Editing a nanobody against a Nocardia RelE/ParE family toxin

The target, a type II toxin-antitoxin system RelE/ParE family toxin from Nocardia: MRDTTAAKLVQFVGRPLDELRDFPAEAKDEAGHHIYLAQLGDTPPGSKAMPDIGRGVREIRIAENDGWFRVLYIAELKGRVWVLHCFQKKSNQIPKTAKDMGIKRYKLAVDEAKEL

The starting nanobody, numbered sequentially along its chain: QVQLVESGGGLVQAGGSLRLSCAVSGRTSSSYAMGWFRQAPGKEREFVATISWNRGYTLYADSVKGRFTISRDTAKNMVFLQMNSLKIEDTALYYCAVSDVVALNSENLLDEVDYWGQGTQVTVSS

Folding the sequences together gives this model.
């Protein structure tokens, strides 16, 4: 277990905090739980590596409220967790628009990290 | 709309204990986290401890781990901070905080916290 002053800070790149707040309550709670695990340095259970989006990017996967919810994040960049995109999907394939948003915000996260 | 009222601060000798309380009113969502932050004079506000409301998961700053315990009473809408083995460097204004997301340990502290209490002073003397 990691101590919380040495534990990873979380950054939300662009609007994913607003996107997360819009999840239905159960999906939001589950997403928060998985982000919490990532902050402690753990790999959230059931998450999937997403190297097409960027180095260290993973997808948190949530099935709640008759929907599939996803959180794209960078597990480790400059000692932080970077949340890129929170979205709902209608199938088990990531939509192109969500993947493109992840890539765009991954590049923004890398640029912001240079200022750290 | 949301109000946070802290209590339990005061003057205590090093090695002593205090228990802080925070009463929460006006909340309408159950998917959130509560926490304690503190600010010593001339220093930046720093994270102390947080607890997720539904799941009860806790995070602690390294400087307080093993000495402080955060807890909540969901029936009374209260969060508590039990502070044991107090040190002079624990002297600070302690703030109760609420976030609509469960991730409170962020570099952009003010952007992550949705509601702050007014603070309760804890002073540790030798």
């Amino acid at each position: 277990m990691r101590d919380t002053t040495a534990a990873k800070l979380v950054q939300f790149v662009g609007r994913p905090l607003d996107e997360l707040r819009d999840f239905p309550a159960e999906a939001k709670d589950e997403a928060g739980h998985h982000i919490y695990l990532a902050q402690l340095g753990d790999t959230p259970p059931g998450s999937k590596a997403m190297p097409d989006i960027g180095r260290g990017v993973r997808e948190i996967r949530i099935a709640e409220n008759d929907g599939w919810f996803r959180v794209l994040y960078i597990a480790e960049l400059k000692g932080r967790v970077w949340v890129l995109h929170c979205f709902q999907k209608k199938s088990n394939q990531i939509p192109k628009t969500a993947k493109d948003m992840g890539i765009k915000r991954y590049k923004l996260a890398v640029d912001e990290a240079k200022e750290l | 709309q949301v109000q946070l009222v802290e209590s339990g601060g005061g003057l205590v000798q090093a090695g002593g204990s205090l228990r802080l309380s925070c009463a929460v009113s006006g909340r309408t969502s159950s998917s959130y986290a509560m926490g304690w932050f503190r600010q010593a004079p001339g220093k930046e506000r720093e994270f102390v401890a947080t607890i997720s409301w539904n799941r009860g998961y806790t995070l602690y700053a390294d400087s307080v781990k093993g000495r402080f315990t955060i807890s909540r009473d969901t029936a009374k809408n209260m969060v508590f901070l039990q502070m044991n083995s107090l040190k002079i460097e624990d002297t600070a204004l302690y703030y109760c905080a609420v976030s609509d997301v469960v991730a409170l340990n962020s570099e952009n502290l003010l952007d992550e916290v949705d509601y702050w209490g007014q603070g309760t002073q804890v002073t540790v003397s030798s």

Every structure and every change in binding described here is a computer prediction, not a measurement.

1. N105D and D114R alter CDR3, where Asn105 rests on the target's Leu9 and hydrogen-bonds backbone to backbone with its Val10, while Asp114 forms a salt bridge with its Arg21. Does predicted binding go down? Yes, it falls below that of the starting design. No reliable pose emerges, so new contacts are unknown. Arginine at 114 would face another positive charge, a plausible cost, though the edits are not tested separately.

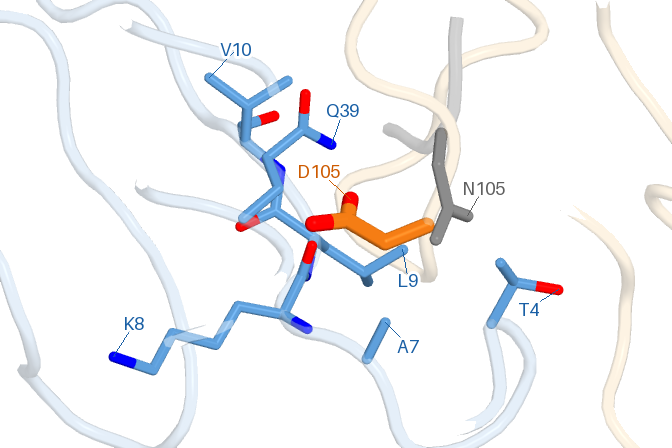
N105D overlaid on the earlier pose near the target's Lys8, Leu9 and Val10, with the old side chain gray, the new one orange and target residues blue. Only one of the repeated predictions is pictured each time, with dashes for its possible hydrogen bonds; some don't hold up in repeat predictions, and the text doesn't count them.

2. Y57S replaces a CDR2 ring lying against the target's His33 and Tyr36, and N105R replaces the asparagine beside its Leu9 and Val10. Does the pair improve binding? No, it is predicted to bind worse, and its placement is uncertain. Serine cannot cover the surface a ring does, and arginine brings positive charge near the target's Lys8. Either could be responsible.

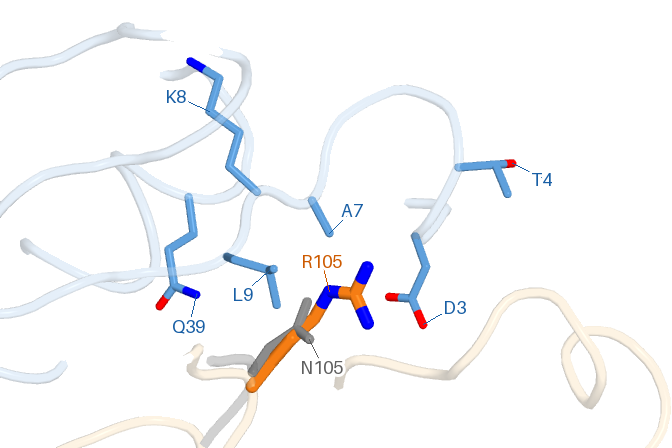
N105R with the target's Ala7, Lys8, Leu9 and Gln39.

3. Would V102F, enlarging the CDR3 valine that sits against the target's helical Gly32, make the nanobody bind any differently from the current lead? Yes, more weakly, according to the model. Without a trustworthy pose, there are no contacts to explain why the ring fares poorly in this design.

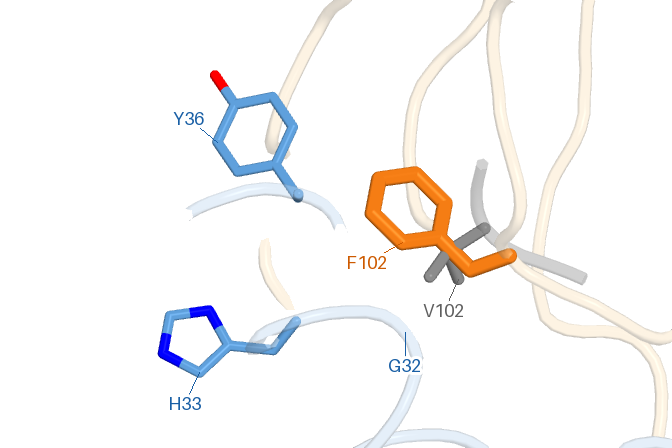
V102F with the target's Gly32, His33 and Tyr36.

4. In CDR2, Asn54 touches and hydrogen-bonds to the target's Asp29, and the backbone of Thr58 bonds to its Tyr36. Should N54H with T58E count as a gain in binding? No, the prediction is a loss, with no dependable pose. Histidine may not reproduce the asparagine's bonding geometry, or losing the branched threonine may unsettle the local backbone.

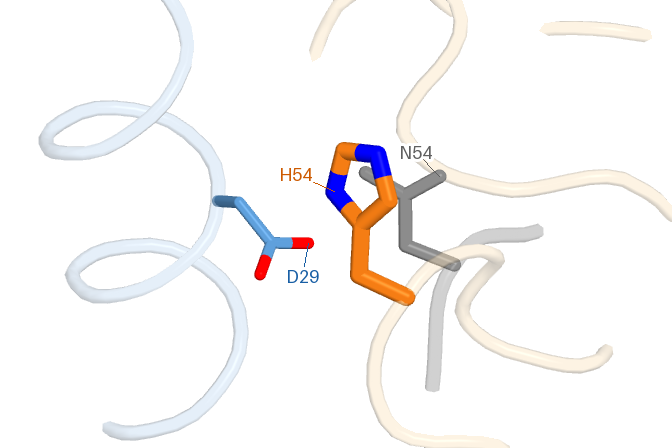
N54H with the target's Asp29.

5. R55P removes a CDR2 arginine that forms salt bridges with the target's Asp29 and Glu30 and leans on its His33. A103E changes a CDR3 alanine that only grazes the target's Val10 and Gln39. Does binding drop? Yes, it is predicted to, and the model cannot place the nanobody with confidence. Proline cannot pair with acids and restricts the backbone, while glutamate may be unwelcome beside a nonpolar valine.

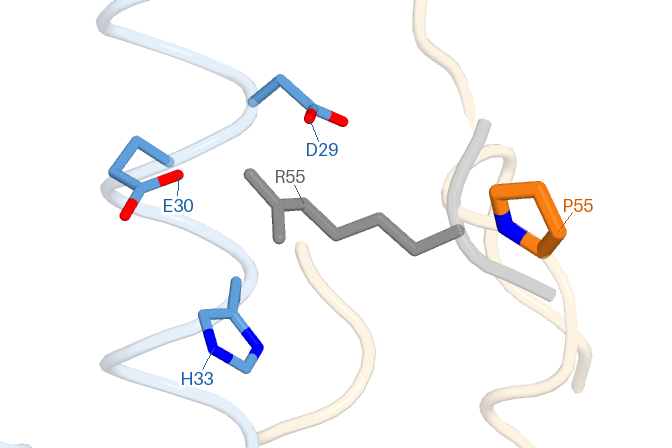
R55P overlaid on the earlier pose, with the target's Asp29, Glu30 and His33.

6. Does S106N, at a CDR3 serine that just brushes the target's Leu9 and Val10, make for a better binder? No, computed binding is worse and the pose is unresolved. So light a contact does little to explain the loss, although the larger amide may fit the loop poorly.

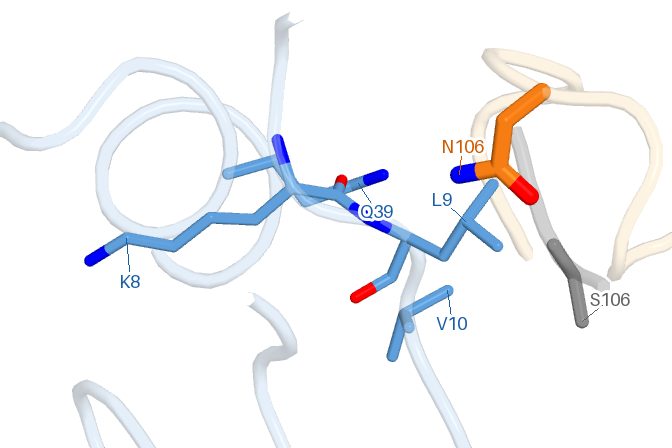
S106N overlaid on the earlier pose, with the target's Lys8, Leu9 and Val10.

7. Ser31 in CDR1 hydrogen-bonds to the backbone of the target's Asp29, whose side chain pairs with the nanobody's Arg55. Would S31P with R55W bind differently from the current lead? Yes, it is expected to bind more weakly. No firm pose is available, but proline lacks the serine's hydroxyl and tryptophan lacks the arginine's charge, so both links to that aspartate are probably compromised.

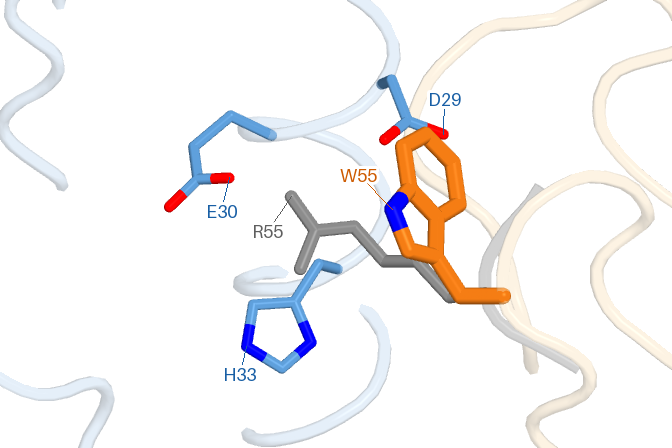
R55W overlaid on the earlier pose, with the target's Asp29, Glu30 and His33.

8. S31D changes that same serine by the target's Asp29, and D100A trims a CDR3 aspartate at the fringe of its Arg21 and Lys28. Is this a design that gains binding? No, it loses binding in the prediction and has no convincing pose. One edit puts an acid near an acid and the other withdraws an acid from two basic residues, so both may worsen the charge match.

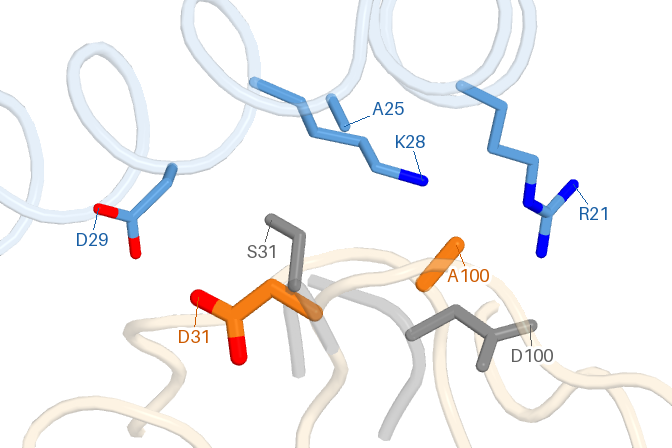
S31D and D100A with the target's Arg21, Lys28 and Asp29.

9. S106T adds a methyl group to the serine skimming the target's Leu9 and Val10. Does binding go down? Yes, modelled binding declines, and the pose is again doubtful. Threonine keeps a hydroxyl, which suggests that this group alone is not enough and that size or backbone preference matters.

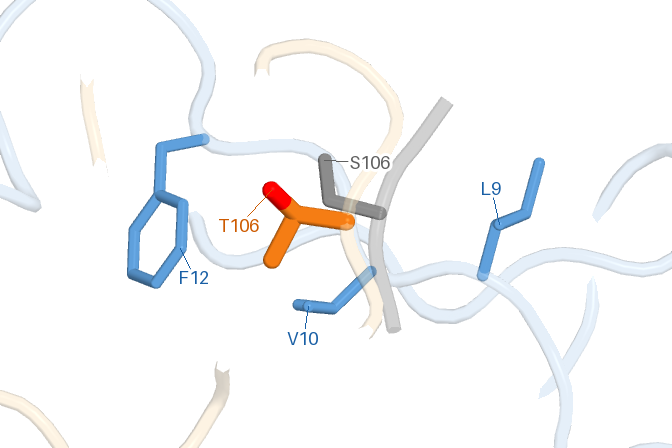
S106T with the target's Leu9, Val10 and Phe12.

10. Does S106P, putting a rigid residue at that light contact with the target's Leu9 and Val10, help the nanobody bind? No, the predicted result is worse, without a reliable pose. Asparagine, threonine and proline all fall short, so this loop may need serine's small size and flexibility. The design still stands as it started.

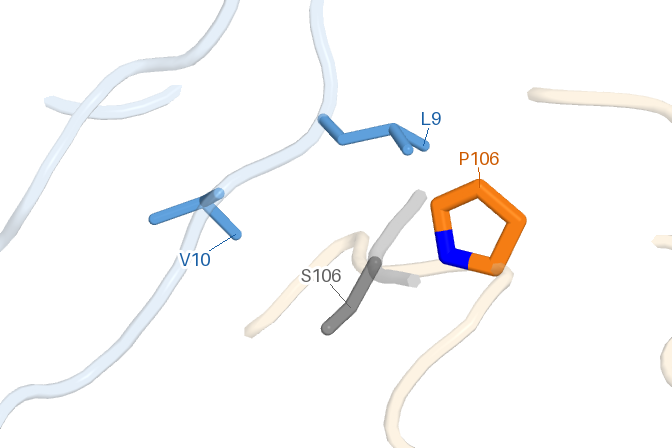
S106P with the target's Leu9 and Val10.

11. E107V and E112I replace CDR3 glutamates: Glu107 lies against the target's Arg80 in a salt bridge, and Glu112 rests on its Phe12. Would binding differ from the current lead's? Yes, it is predicted to be far stronger, and both edits are carried forward. Val107 nestles against the target's Leu9, Gln11 and Arg80 and bonds backbone to backbone with its Val10. Ile112 meets the target's Leu17, and its backbone bonds to Arg21. The nanobody's Asn108 also gains packing and a hydrogen bond at the target's Phe12, and its Lys65 reaches the target's Asp3 backbone, while its Asn54 stops packing on the target's Asp29. Branched nonpolar side chains probably suit this greasy surface better than acids, which are costly to strip of water. Neither edit can be credited alone.

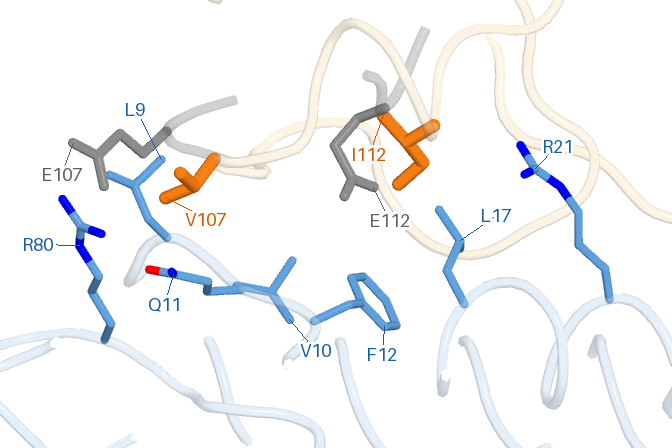
E107V and E112I with the target's Leu9, Val10, Gln11, Phe12, Leu17, Arg21 and Arg80.

12. In the current lead, Asn105 touches the target's Leu9 and bonds to its Lys8 backbone, while the asparagine's own backbone bonds to the target's Val10 and Gln39. Should N105F be considered a gain? Yes, it gains predicted binding and becomes the current lead. The ring spreads over the target's Ala7, Lys8 and Leu9, and the bonds to Val10 and Gln39 survive. The added nonpolar contact apparently outweighs losing the Lys8 bond, along with those from the nanobody's Lys65 to the target's Asp3 and Thr5.

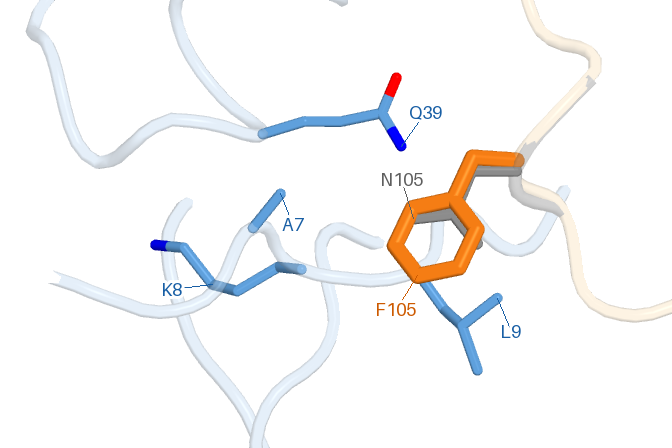
N105F with the target's Ala7, Lys8, Leu9 and Gln39.

13. N54T swaps the asparagine bonded to the target's Asp29, and F105N removes the ring from its Ala7, Lys8 and Leu9. Does binding fall? Yes, the model puts it below the current lead. Thr54 keeps the bond to the target's Asp29. Asn105 bonds to the backbone of the target's Ala7 and Lys8 but loses the ring's packing, and the nanobody's Lys65 regains its bond to the target's Thr5. Given the previous design, the missing ring is the likelier cause, though N54T may contribute.

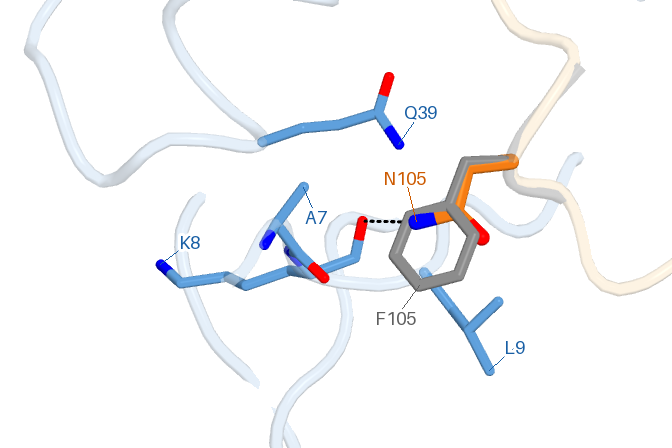
F105N with the target's Ala7, Lys8, Leu9 and Gln39.

14. Arg55 pairs with the target's Asp29 and Glu30 and touches its His33, while Tyr57 covers its His33 and Tyr36. Do R55L and Y57R, which shift the arginine along CDR2, improve binding? No, predicted binding is far worse. Leu55 retains only the contact with the target's His33. Arg57 touches and hydrogen-bonds to that histidine but leaves the target's Tyr36 and forms no salt bridge. In CDR3, Phe105 and Ile112 lose some packing, although Ser106 gains some. The positive charge seems useful only where it reaches the acids.

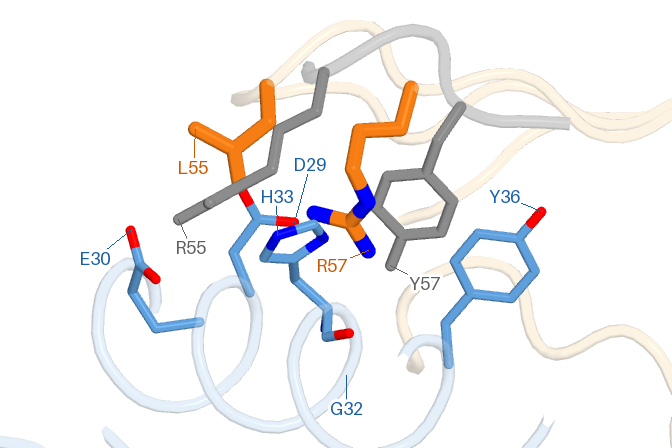
R55L and Y57R with the target's Asp29, Glu30, His33 and Tyr36.

15. R55Y replaces the same salt-bridging arginine, and L59F enlarges a CDR2 leucine resting on the target's Tyr36. Would this design bind differently from the current lead? Yes, far more weakly in the prediction. Tyr55 lies against the target's Asp29 and His33 and hydrogen-bonds to the aspartate, while Phe59 reaches the target's Thr4, Ala7, Tyr36, Gln39 and Leu40. The broader contact does not rescue the design. Lost charge pairing is the likely reason, although crowding by Phe59 cannot be excluded.

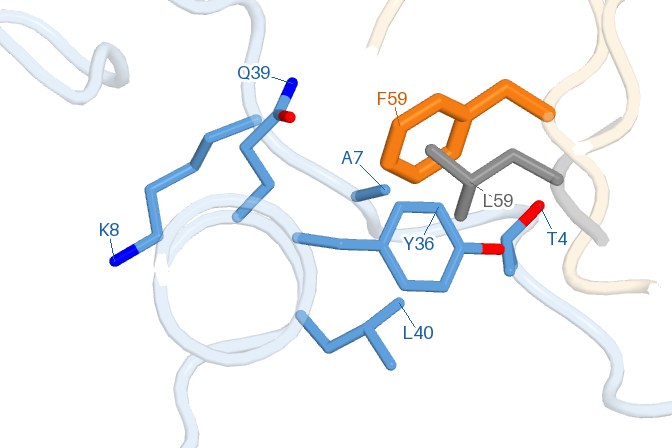
L59F with the target's Thr4, Ala7, Tyr36, Gln39 and Leu40.

16. Y57F takes the hydroxyl off the ring on the target's His33 and Tyr36. V107E restores glutamate where valine meets the target's Leu9, Gln11 and Arg80 and bonds to its Val10. Does the pair count as a gain? No, it brings a large predicted loss. Phe57 keeps the tyrosine's contacts, but Glu107 merely grazes the target's Leu9 and does not recover its salt bridge. Nearby Phe105 loses its packing on the target's Ala7 and Lys8 and its bond to Val10. This points to V107E loosening CDR3 from the target's strand, though the edit is not isolated.

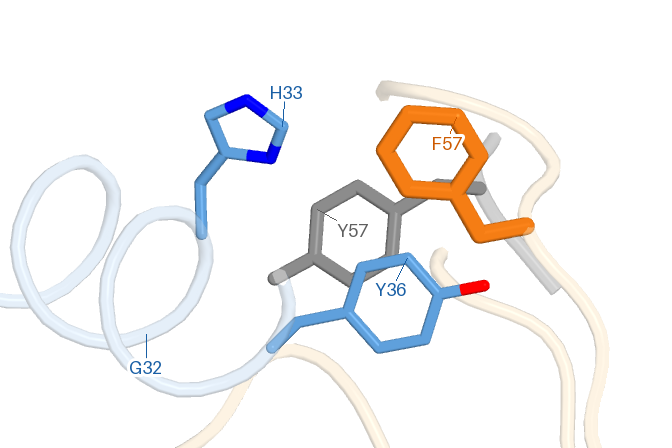
Y57F with the target's Gly32, His33 and Tyr36.

17. Y32K changes a CDR1 tyrosine with no lasting target contact, and V102F again enlarges the valine on the target's Gly32. Does binding go down? No, it is predicted to go up, and both edits join the current lead. Lys32 lies against the target's Ala25 and Asp29, where its charge may help, although no salt bridge appears. Phe102 covers the target's Gly32, which has no side chain to obstruct it, and extends to its Tyr36. V102F alone fared worse in the starting design, so the ring may depend on the reworked CDR3 or on Lys32, or the lysine may supply the gain.

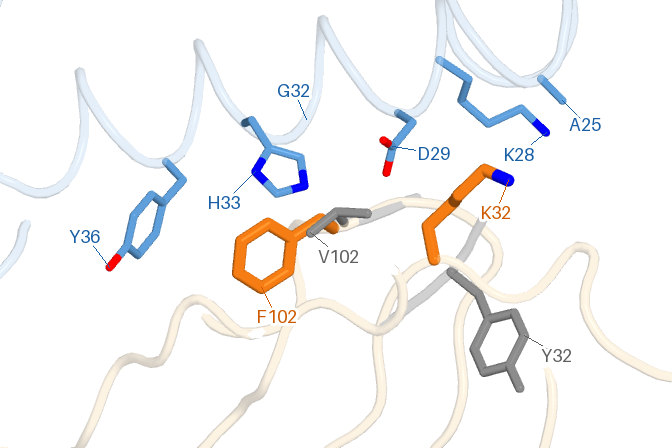
Y32K and V102F with the target's Ala25, Asp29, Gly32 and Tyr36.

18. Phe102 now spans the target's Gly32 and Tyr36, and Ala103 touches its Phe12. Do F102L and A103F, moving the ring one place along, make a better binder? No, computed binding is worse. Leu102 loses the target's Tyr36, while Phe103 contacts its Val10, Phe12, Leu20, Gly32 and Ile35. The nanobody's Lys32, Asp100 and Val101 give up packing on the target's Asp29, Arg21 and Leu20, respectively. The new ring may wedge its neighbors away from the helix, though the smaller residue at 102 could also matter.

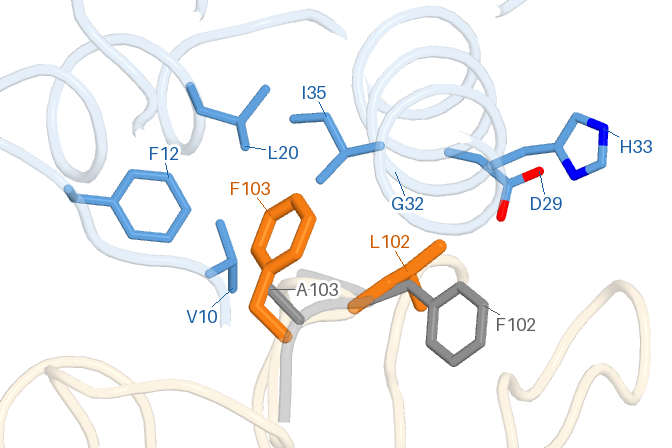
F102L and A103F with the target's Val10, Phe12, Leu20, Gly32 and Ile35.

The best design overall is the seventeenth, carrying Y32K, V102F, N105F, E107V and E112I. It is predicted to bind far better than the starting nanobody, with a confidently modelled interface.

Its sequence is: QVQLVESGGGLVQAGGSLRLSCAVSGRTSSSKAMGWFRQAPGKEREFVATISWNRGYTLYADSVKGRFTISRDTAKNMVFLQMNSLKIEDTALYYCAVSDVFALFSVNLLDIVDYWGQGTQVTVSS

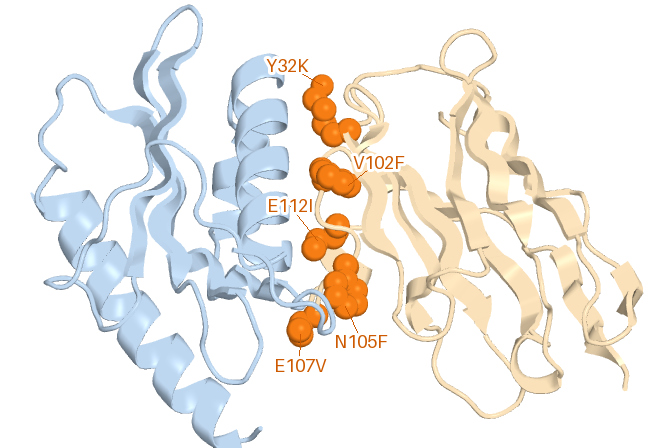
The final complex, with the target pale blue, the nanobody pale orange and side chains that differ from the start as orange spheres.

What does this target want from a binder? The predictions favor a nonpolar CDR3 along the target's stretch from Ala7 to Phe12 and its nearby Leu17 and Leu20. That means a ring at nanobody position 105, branched hydrophobic residues at 101, 107 and 112, and small ones at 103 and 106. Hydrogen bonds from 105, 106 and 107 to the target's Val10 backbone, and from Asn108 to its Phe12 backbone, help hold the loop in place.

Along the target's helical surface, the predictions favor matched charges: arginine at nanobody position 55 for the target's Asp29 and Glu30, aspartate at 100 for its Arg21 and Lys28, and aspartate at 114 for its Arg21. An aromatic residue at 57 covers the target's His33 and Tyr36, with leucine at 59 alongside. Phenylalanine at 102 is favored together with lysine at 32, once CDR3 has been reworked.

The predictions argue against replacing Arg55 or Ser106, placing acids at 107 and 112, and adding bulk at the expense of existing contacts. Most of these preferences come from paired edits, so they are firmer for the combinations than for any single residue.